# Designing a nanobody against a PRD domain-containing protein

The target is a PRD domain-containing protein from Carnobacteriaceae.

Target sequence: MIQEKLAVLKNSQVIDDEAYNYSQDAIEYLKKRKLIEQDDEADVFITHLAMATARQQTDEVIASVDESIKNEIQQSEHYEKAVDVWNELKQLAPTKFGSGEEGYFLLHLVTMMQTNG

Starting nanobody, numbered sequentially along the chain: QVQLVESGGGLVQAGGSLRLSCAASGRTFILYDVGWFRQAPGKEREIVGAIAALVSSTYYADSVRGRVTISRDYAQNTVYLQMNSLKPEDTAVYYCAAAAFSGGDLFTRPEFYDYWGQGTQVTVSS

Modelled complex:
């Protein structure tokens, strides 16, 4: 699923090699941290990460996550760990992300940890 | 994992209206963009429209522009396709499909969608 999705995105030139490779590194990182066992458990986070990485080479700007959703994420028992995970992942990133993108990454990481708990 | 079930199809007179529903199971459905596709006999599956997860973005194919509206009810885990001013050429099996949130432009090609419903038949008589 996610591996096939990344291949489709790359072969269609929606993402480049840099975004593809970063996405693969992120999957391996999540597995090493035992946050996922199978790649597909991170499909939403990784799909968005791949798209956002490719998007940083353009002038495209996305809307920020809704405030009610942001507040719910910040109250999650997984929030602090999601922030730690994201801080480590962005050190591996080939680009910098705006705060709008980071809000969605935290949402996806919190949601992933809730379903994998 | 997301499971999708379409409903609301049927026979309708040209010029009529029909509302299709796409009900989803799975707690993470709110994180998925939803596309409506249709397939007429002997044709390839084509996009009708799509609605993003989490942001206020929609897309409509030119062939249905101004005649359809996609809306989303997060509490019910359901996406609706309202179709008005129906024409005989709208006759097709209609599918809903889900793709993980892209954060940007909505996908229009079927290969970008990960989960598919079984479809519901819409028949528009003259």
């Amino acid at each position: 699923m996610i591996q096939e999705k990344l291949a489709v995105l790359k072969n269609s030139q929606v993402i480049d090699d840099e975004a593809y490779n970063y996405s693969q590194d992120a999957i391996e990182y999540l597995k090493k941290r035992k946050l996922i066992e199978q790649d597909d458990e991170a499909d939403v986070f990784i799909t968005h990460l791949a798209m956002a990485t490719a998007r940083q080479q353009t002038d495209e700007v996305i809307a920020s996550v809704d405030e009610s959703i942001k507040n719910e994420i910040q109250q999650s028992e997984h929030y602090e760990k999601a922030v730690d995970v994201w801080n480590e992942l962005k050190q591996l990133a080939p680009t910098k992300f705006g705060s709008g993108e980071e809000g969605y990454f935290l949402l996806h990481l919190v949601t992933m940890m809730q379903t994998n708990g | 994992q997301v499971q999708l079930v379409e409903s609301g199809g049927g026979l309708v007179q040209a010029g009529g209206s029909l509302r299709l529903s796409c009900a989803a199971s799975g707690r993470t459905f709110i994180l998925y963009d939803v596309g409506w596709f249709r397939q007429a006999p002997g044709k390839e599956r084509e996009i009708v429209g799509a609605i993003a997860a989490l942001v206020s973005s929609t897309y409509y194919a030119d062939s249905v522009r101004g005649r359809v509206t996609i809306s989303r009810d997060y509490a019910q885990n359901t996406v609706y396709l309202q179709m008005n001013s129906l024409k005989p050429e709208d006759t097709a099996v209609y599918y809903c499909a889900a793709a993980a949130f892209s954060g940007g432009d909505l996908f229009t090609r079927p290969e970008f969608y990960d989960y598919w419903g079984q479809g519901t038949q819409v028949t528009v008589s003259s």

Every structure and every effect on binding here comes from a prediction model's view of the interface, and none is measured.

Step 1. What does A99M do? The binder's Ala99, in the CDR3 loop, only grazes target Lys5. Result: Predicted binding is sharply reduced, and the starting design stays. The model cannot place the variant with confidence, perhaps because a long methionine does not fit where a methyl group sat.

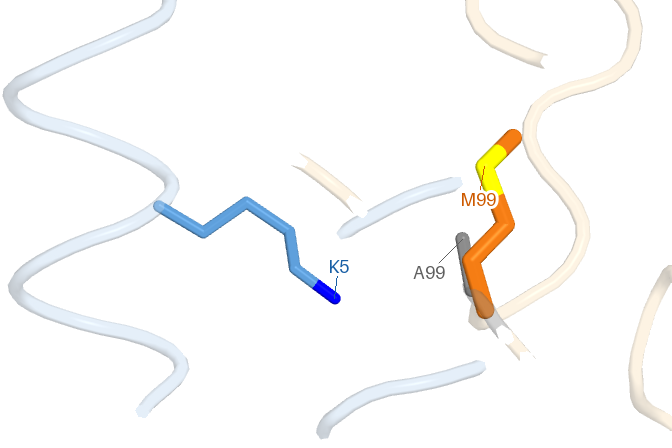
A99M near target Lys5, with the old side chain in gray, the new one in orange and the target in blue. Only one of the repeated predictions is pictured each time, with dashes for its possible hydrogen bonds; the text follows the consensus of the predictions, so the two can differ.

Step 2. How does T28A/V55R compare? The binder's Thr28 in CDR1 has no steady contact, while its Val55 in CDR2 lightly touches target Ala63 and Tyr104. Result: The pair ranks worse and is dropped. Ala28 brushes target Thr111, and Arg55 keeps only the faint contact with Tyr104. The arginine appears to add charge without finding a partner, though either mutation could be responsible.

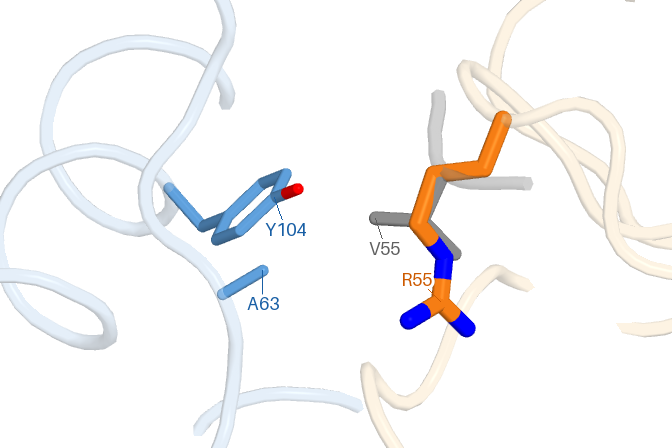
V55R beside target Ala63 and Tyr104.

Step 3. What happens with S56D/S102H? The binder's Ser56 in CDR2 makes no lasting contact, and its Ser102 in CDR3 rests against target Met51. Result: A large predicted loss leaves the starting design in place. With no reliable pose to inspect, the effects of the new negative charge and the bulkier ring cannot be separated.

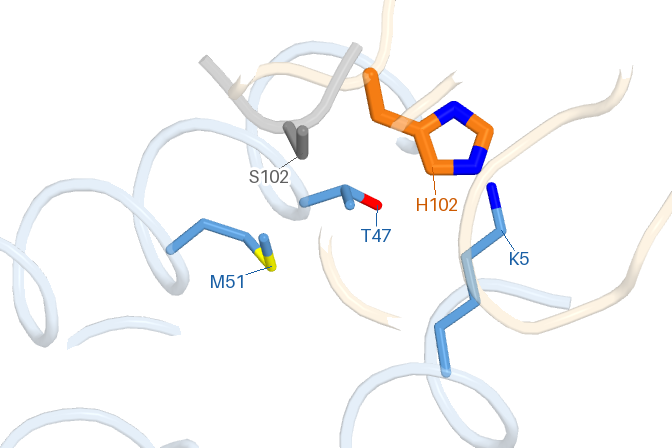
S102H with target Lys5, Thr47 and Met51.

Step 4. What about S102G? This removes the side chain from the binder's Ser102, which lies against target Met51. Result: The mutation is expected to hurt badly and is discarded. No dependable complex emerges. Glycine offers less packing surface and more backbone freedom, and either could unsettle CDR3.

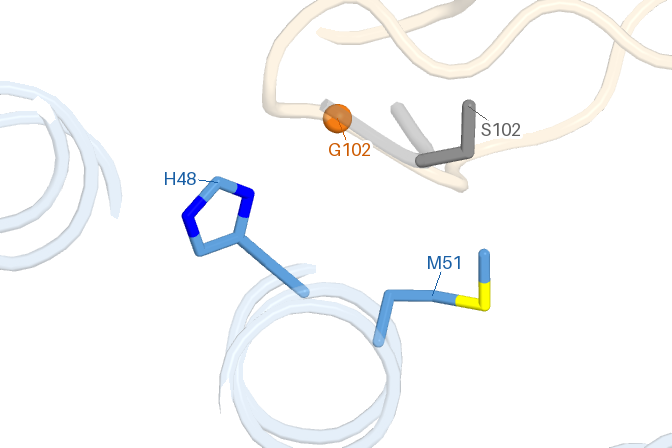
S102G next to target His48 and Met51.

Step 5. How does F101Y fare? It adds a hydroxyl to the binder's Phe101, a CDR3 residue nestled among target His48, Tyr104 and His108. Result: Predicted affinity decreases steeply, so phenylalanine stays. The variant's placement is uncertain, but a plausible reading is that this cluster of rings has neither room nor a hydrogen-bond partner for the hydroxyl.

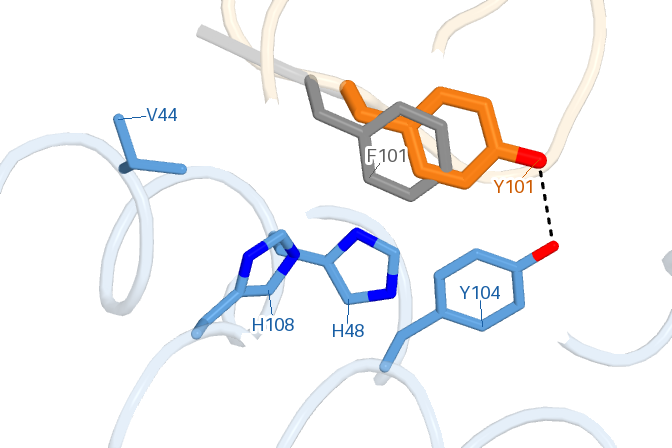
F101Y among target Val44, His48, Tyr104 and His108.

Step 6. What follows from A100D/G103K? In the binder's CDR3, Ala100 sits against target Val44 and Thr47, while Gly103 skims target His48, Arg55 and Ile62. Result: The variant ranks far worse and is set aside, with no convincing pose. Burying an aspartate against valine would be costly, and a lysine near Arg55 could bring both crowding and repulsion, so both mutations are suspects.

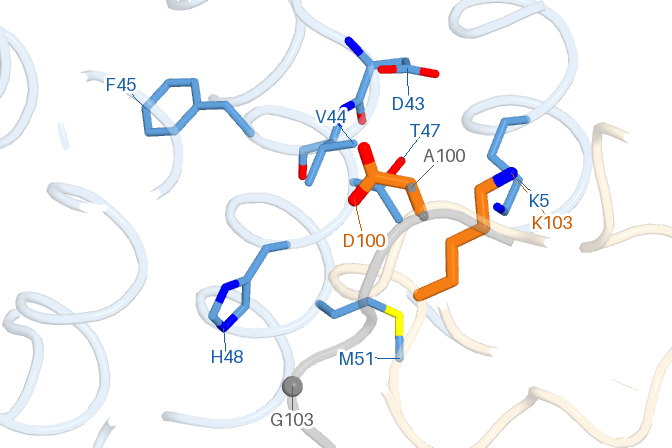
A100D/G103K overlaid on the earlier design's pose, with target residues including Val44, Thr47 and His48.

Step 7. What is the effect of S102P? Proline replaces the binder serine that contacts target Met51. Result: Predicted binding is greatly reduced, and the starting design remains the best design so far. The model settles on no clear arrangement. Proline restricts the backbone and removes its amide hydrogen, which may conflict with the shape this loop needs.

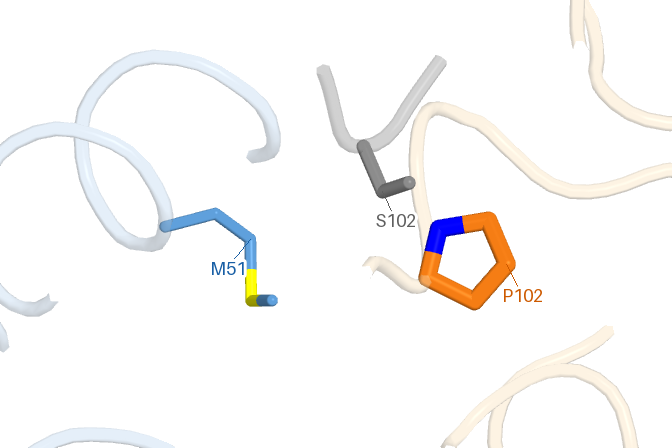
S102P laid onto the earlier design's pose, beside target Met51.

Step 8. Where does S102M/F112P land? The binder's Ser102 touches target Met51. Its Phe112, also in CDR3, lies across target Val8, Leu9, Ser12 and Val14 and has a backbone hydrogen bond with target Lys5. Result: The predicted loss is large, and neither mutation is kept. There is no trustworthy pose. Taking an aromatic ring off a mostly hydrophobic patch is a likely cause, although the methionine may contribute.

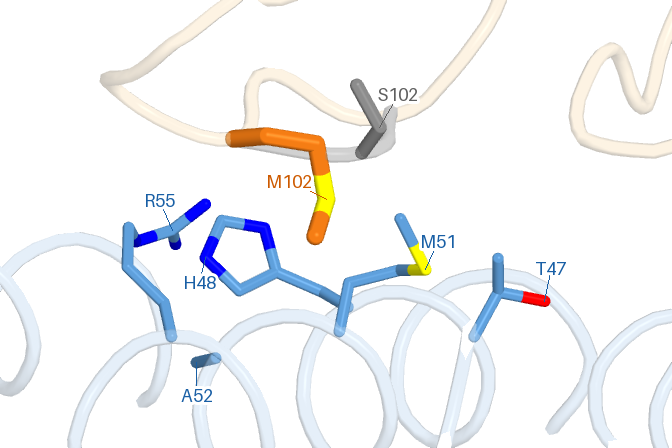
S102M with target Thr47, His48, Met51, Ala52 and Arg55.

Step 9. What does R27K/S102H do? The binder's Arg27 in CDR1 has no steady partner on the target, and its Ser102 leans on target Met51. Result: Predicted binding is improved, and this becomes the best design so far. His102 keeps the Met51 contact and gains backbone hydrogen bonds with target His48 and Arg55, while Lys27 remains unengaged. Those bonds could explain the gain, but the same histidine was part of the large loss in step 3. Its companion mutation seems to matter in a way the contacts do not explain.

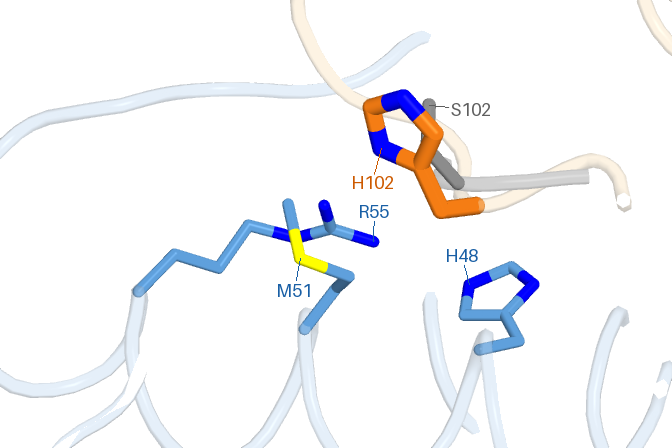
S102H with target His48, Met51 and Arg55.

Step 10. How does L106V compare? The binder's Leu106 belongs to CDR3 but does not consistently touch the target. Result: It ranks worse than the step 9 design, so leucine stays. Valine makes no steady contact either, and the interface offers no explanation. The shorter, beta-branched side chain may support the loop less well.

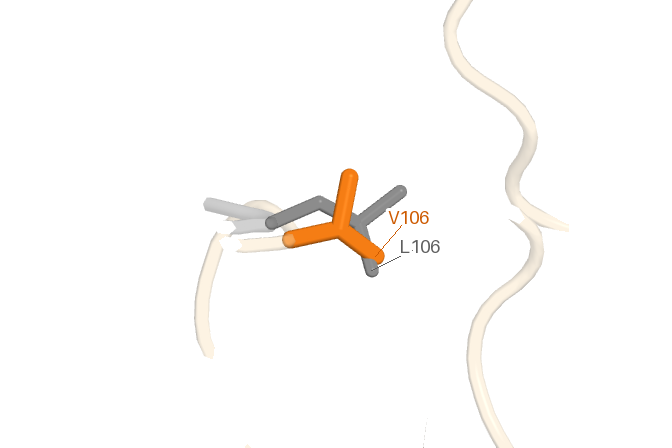
L106V, with no target residue near enough to be drawn.

Step 11. What happens with I30R/S56D? Neither the binder's Ile30 in CDR1 nor its Ser56 in CDR2 holds a steady target contact. Result: Predicted affinity increases greatly, and both mutations are carried forward. Arg30 forms a salt bridge with target Glu72, while Asp56 finds no partner. The likely source of the gain is the long, positive arginine pairing with an acidic group that isoleucine could not use, though this step alone cannot divide the credit.

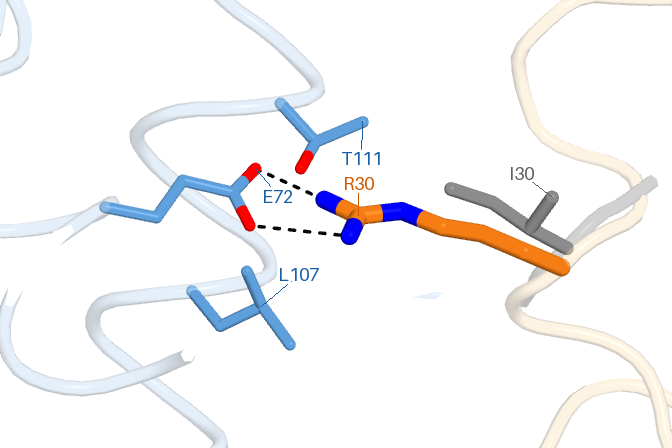
I30R with target Glu72, Leu107 and Thr111.

Step 12. What about F101M? In the best design so far, the binder's Phe101 presses against target His48 and Tyr104. Result: This is a predicted gain, and Met101 is kept. It holds both contacts and also reaches target His108, as phenylalanine did in the starting design, although the binder's Leu54 stops packing against Tyr104. A flexible, nonpolar chain may fit between these rings more easily than a rigid phenylalanine or the tyrosine of step 5.

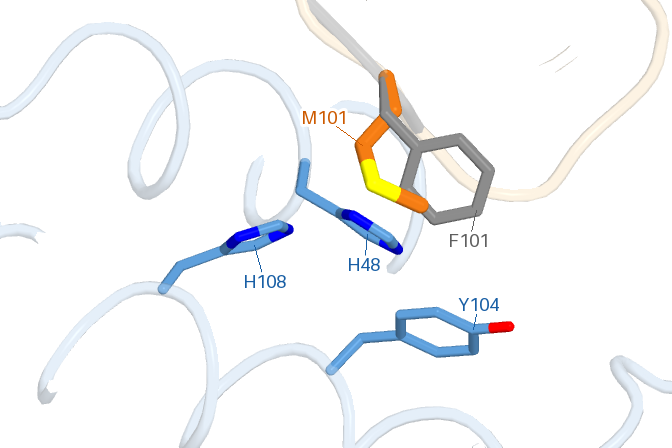
F101M among target His48, Tyr104 and His108.

Step 13. How does D114G/Y115V fare? At the end of the binder's CDR3, Asp114 forms a salt bridge with target Lys5, and Tyr115 rests on target Met1. Result: The pair is expected to hurt considerably and is dropped. The model loses confidence in the complex. Glycine cannot make the salt bridge and valine offers less surface than tyrosine, so either change could loosen this edge of the interface.

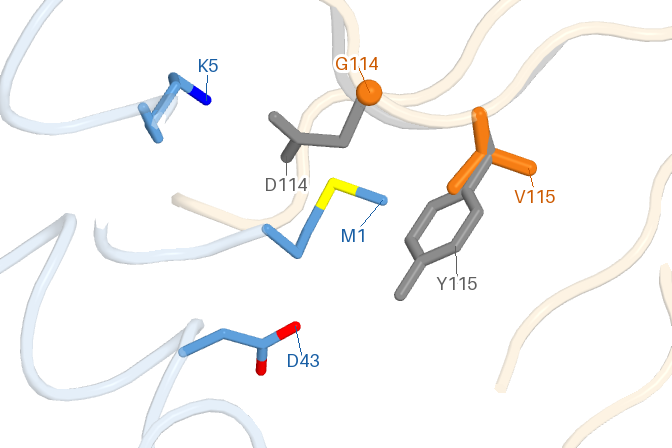
D114G/Y115V superimposed on the earlier design's pose, with target Met1, Lys5 and Asp43.

Step 14. What follows from M101T/R109K? The binder's Met101 fits against target His48, Tyr104 and His108, while its Arg109 in CDR3 just reaches target Ser12. Result: Predicted binding is reduced, and the step 12 design stands. Thr101 has a backbone hydrogen bond with His48 but gives up the packing, and Lys109 has no steady contact. Threonine is probably too short to fill the site, though the lysine may share the blame.

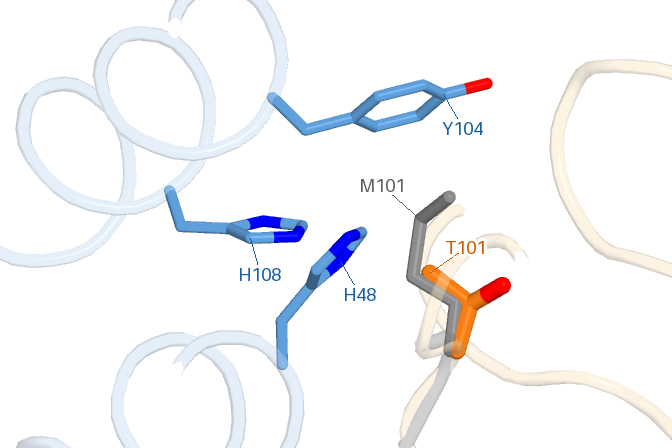
M101T with target His48, Tyr104 and His108.

Step 15. What does Y115S do on its own? It swaps the binder's Tyr115, which lies against target Met1, for a small polar residue. Result: The variant ranks far worse, so tyrosine stays. No reliable pose is found even though the binder's Asp114 is intact. As with the valine in step 13, the missing ring may cost packing against Met1, support for the base of CDR3, or both.

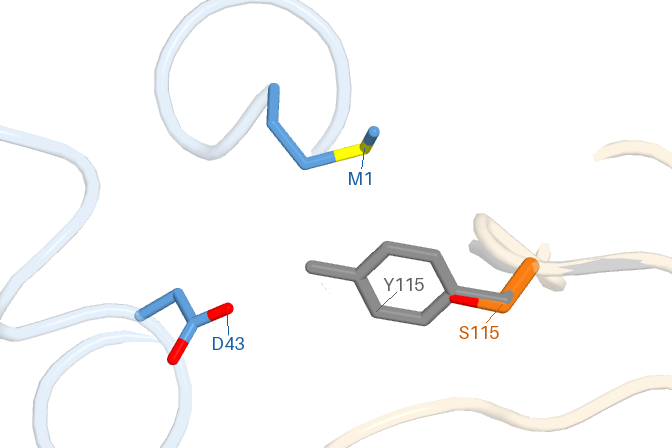
Y115S placed on the earlier design's pose, near target Met1 and Asp43.

Step 16. Where does R30Q/L54I land? The binder's Arg30 pairs with target Glu72, and its Leu54 in CDR2 now sits against target Ile69. Result: Predicted affinity decreases sharply, and the pair is rejected. The binder's position becomes uncertain. Neutral glutamine cannot form a salt bridge, which may be explanation enough, but isoleucine's different branching could also disturb the packing.

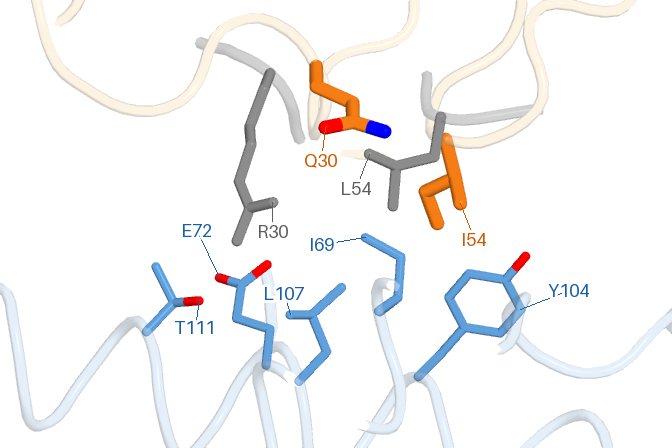
R30Q/L54I overlaid on the earlier design's pose, with target Ile69, Glu72, Tyr104, Leu107 and Thr111.

Step 17. What is the effect of R30I? This returns the binder's Arg30, the partner of target Glu72, to the starting isoleucine. Result: There is a large predicted loss with no credible pose, and arginine is retained. Because only position 30 changes, this supports the salt bridge as the reason for the gain in step 11. The binder's Asp56 does not compensate, and every variant that carries it without Arg30 ranks far worse.

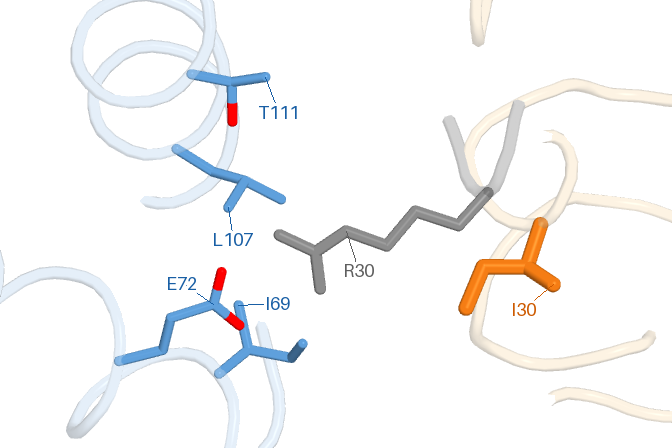
R30I laid onto the earlier design's pose, with target Ile69, Glu72, Leu107 and Thr111.

Step 18. How does L54F/G103D compare? The binder's Leu54 contacts target Ile69, and its Gly103 passes close to target His48, Arg55 and Ile62. Result: Predicted binding is strongly reduced, so neither mutation is adopted. The complex cannot be modelled with confidence. Variants with either charge at position 103 have now fared poorly, which hints at a need for glycine's small size or flexibility. Neither was tested alone, however, and here the larger phenylalanine could be at fault.

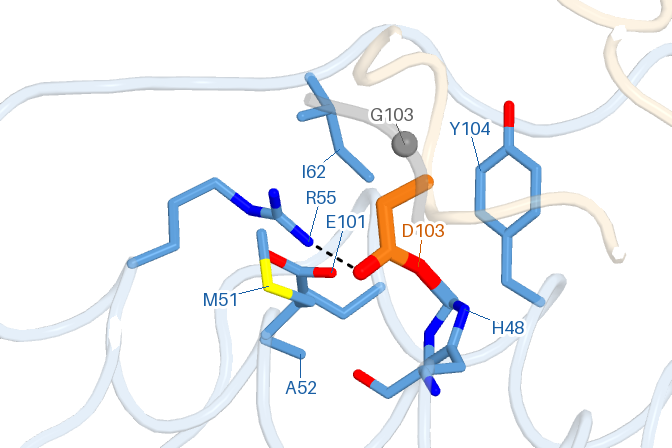
G103D with target residues including His48, Arg55, Ile62 and Glu101.

The best design overall is the one from step 12. It carries R27K/I30R/S56D/F101M/S102H, ranks far better than the start and has a confidently predicted interface.

Final nanobody: QVQLVESGGGLVQAGGSLRLSCAASGKTFRLYDVGWFRQAPGKEREIVGAIAALVDSTYYADSVRGRVTISRDYAQNTVYLQMNSLKPEDTAVYYCAAAAMHGGDLFTRPEFYDYWGQGTQVTVSS

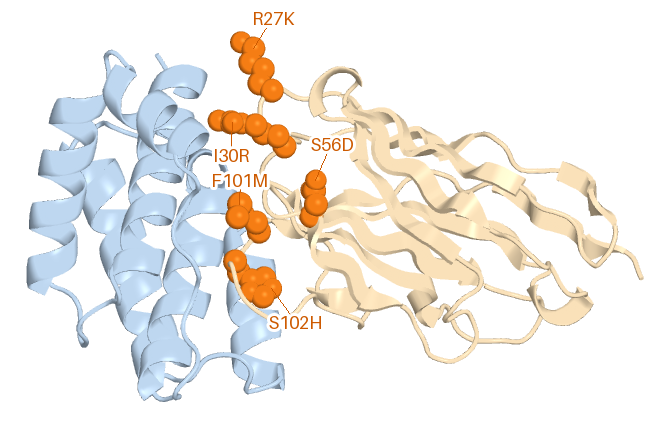
The whole final complex, with the target in pale blue, the binder in pale orange and the side chains that differ from the start as orange spheres.

Against this target, the predictions favor a largely nonpolar CDR3 surface supported by salt bridges. At its center, binder position 101 does best with flexible, hydrophobic methionine against target His48, Tyr104 and His108, beside a small Ala100 on target Val44 and Thr47. The binder's His102 lies on target Met51 and has backbone hydrogen bonds with His48 and Arg55, although its gain appears only together with R27K. Aromatic binder residues cover further hydrophobic surface: Phe107 on target Leu9 and Met51, Phe112 on the target's Val8, Leu9 and Val14 patch, and Tyr115 on target Met1.

The best-supported charge preference is arginine at binder position 30, facing target Glu72, while the binder's Asp114 pairs with target Lys5. Binder Leu31 and Leu54 add hydrophobic packing, and binder Tyr32 hydrogen-bonds to target Asp43, but no step isolates their contributions.

The predictions disfavor giving up the binder's Arg30 or Tyr115, and they disfavor methionine at binder position 99, tyrosine at 101, glycine or proline at 102 and valine at 106. With less certainty, because the mutations came in pairs, they also argue against charge at 100 or 103, threonine at 101, and replacing Phe112 or Asp114.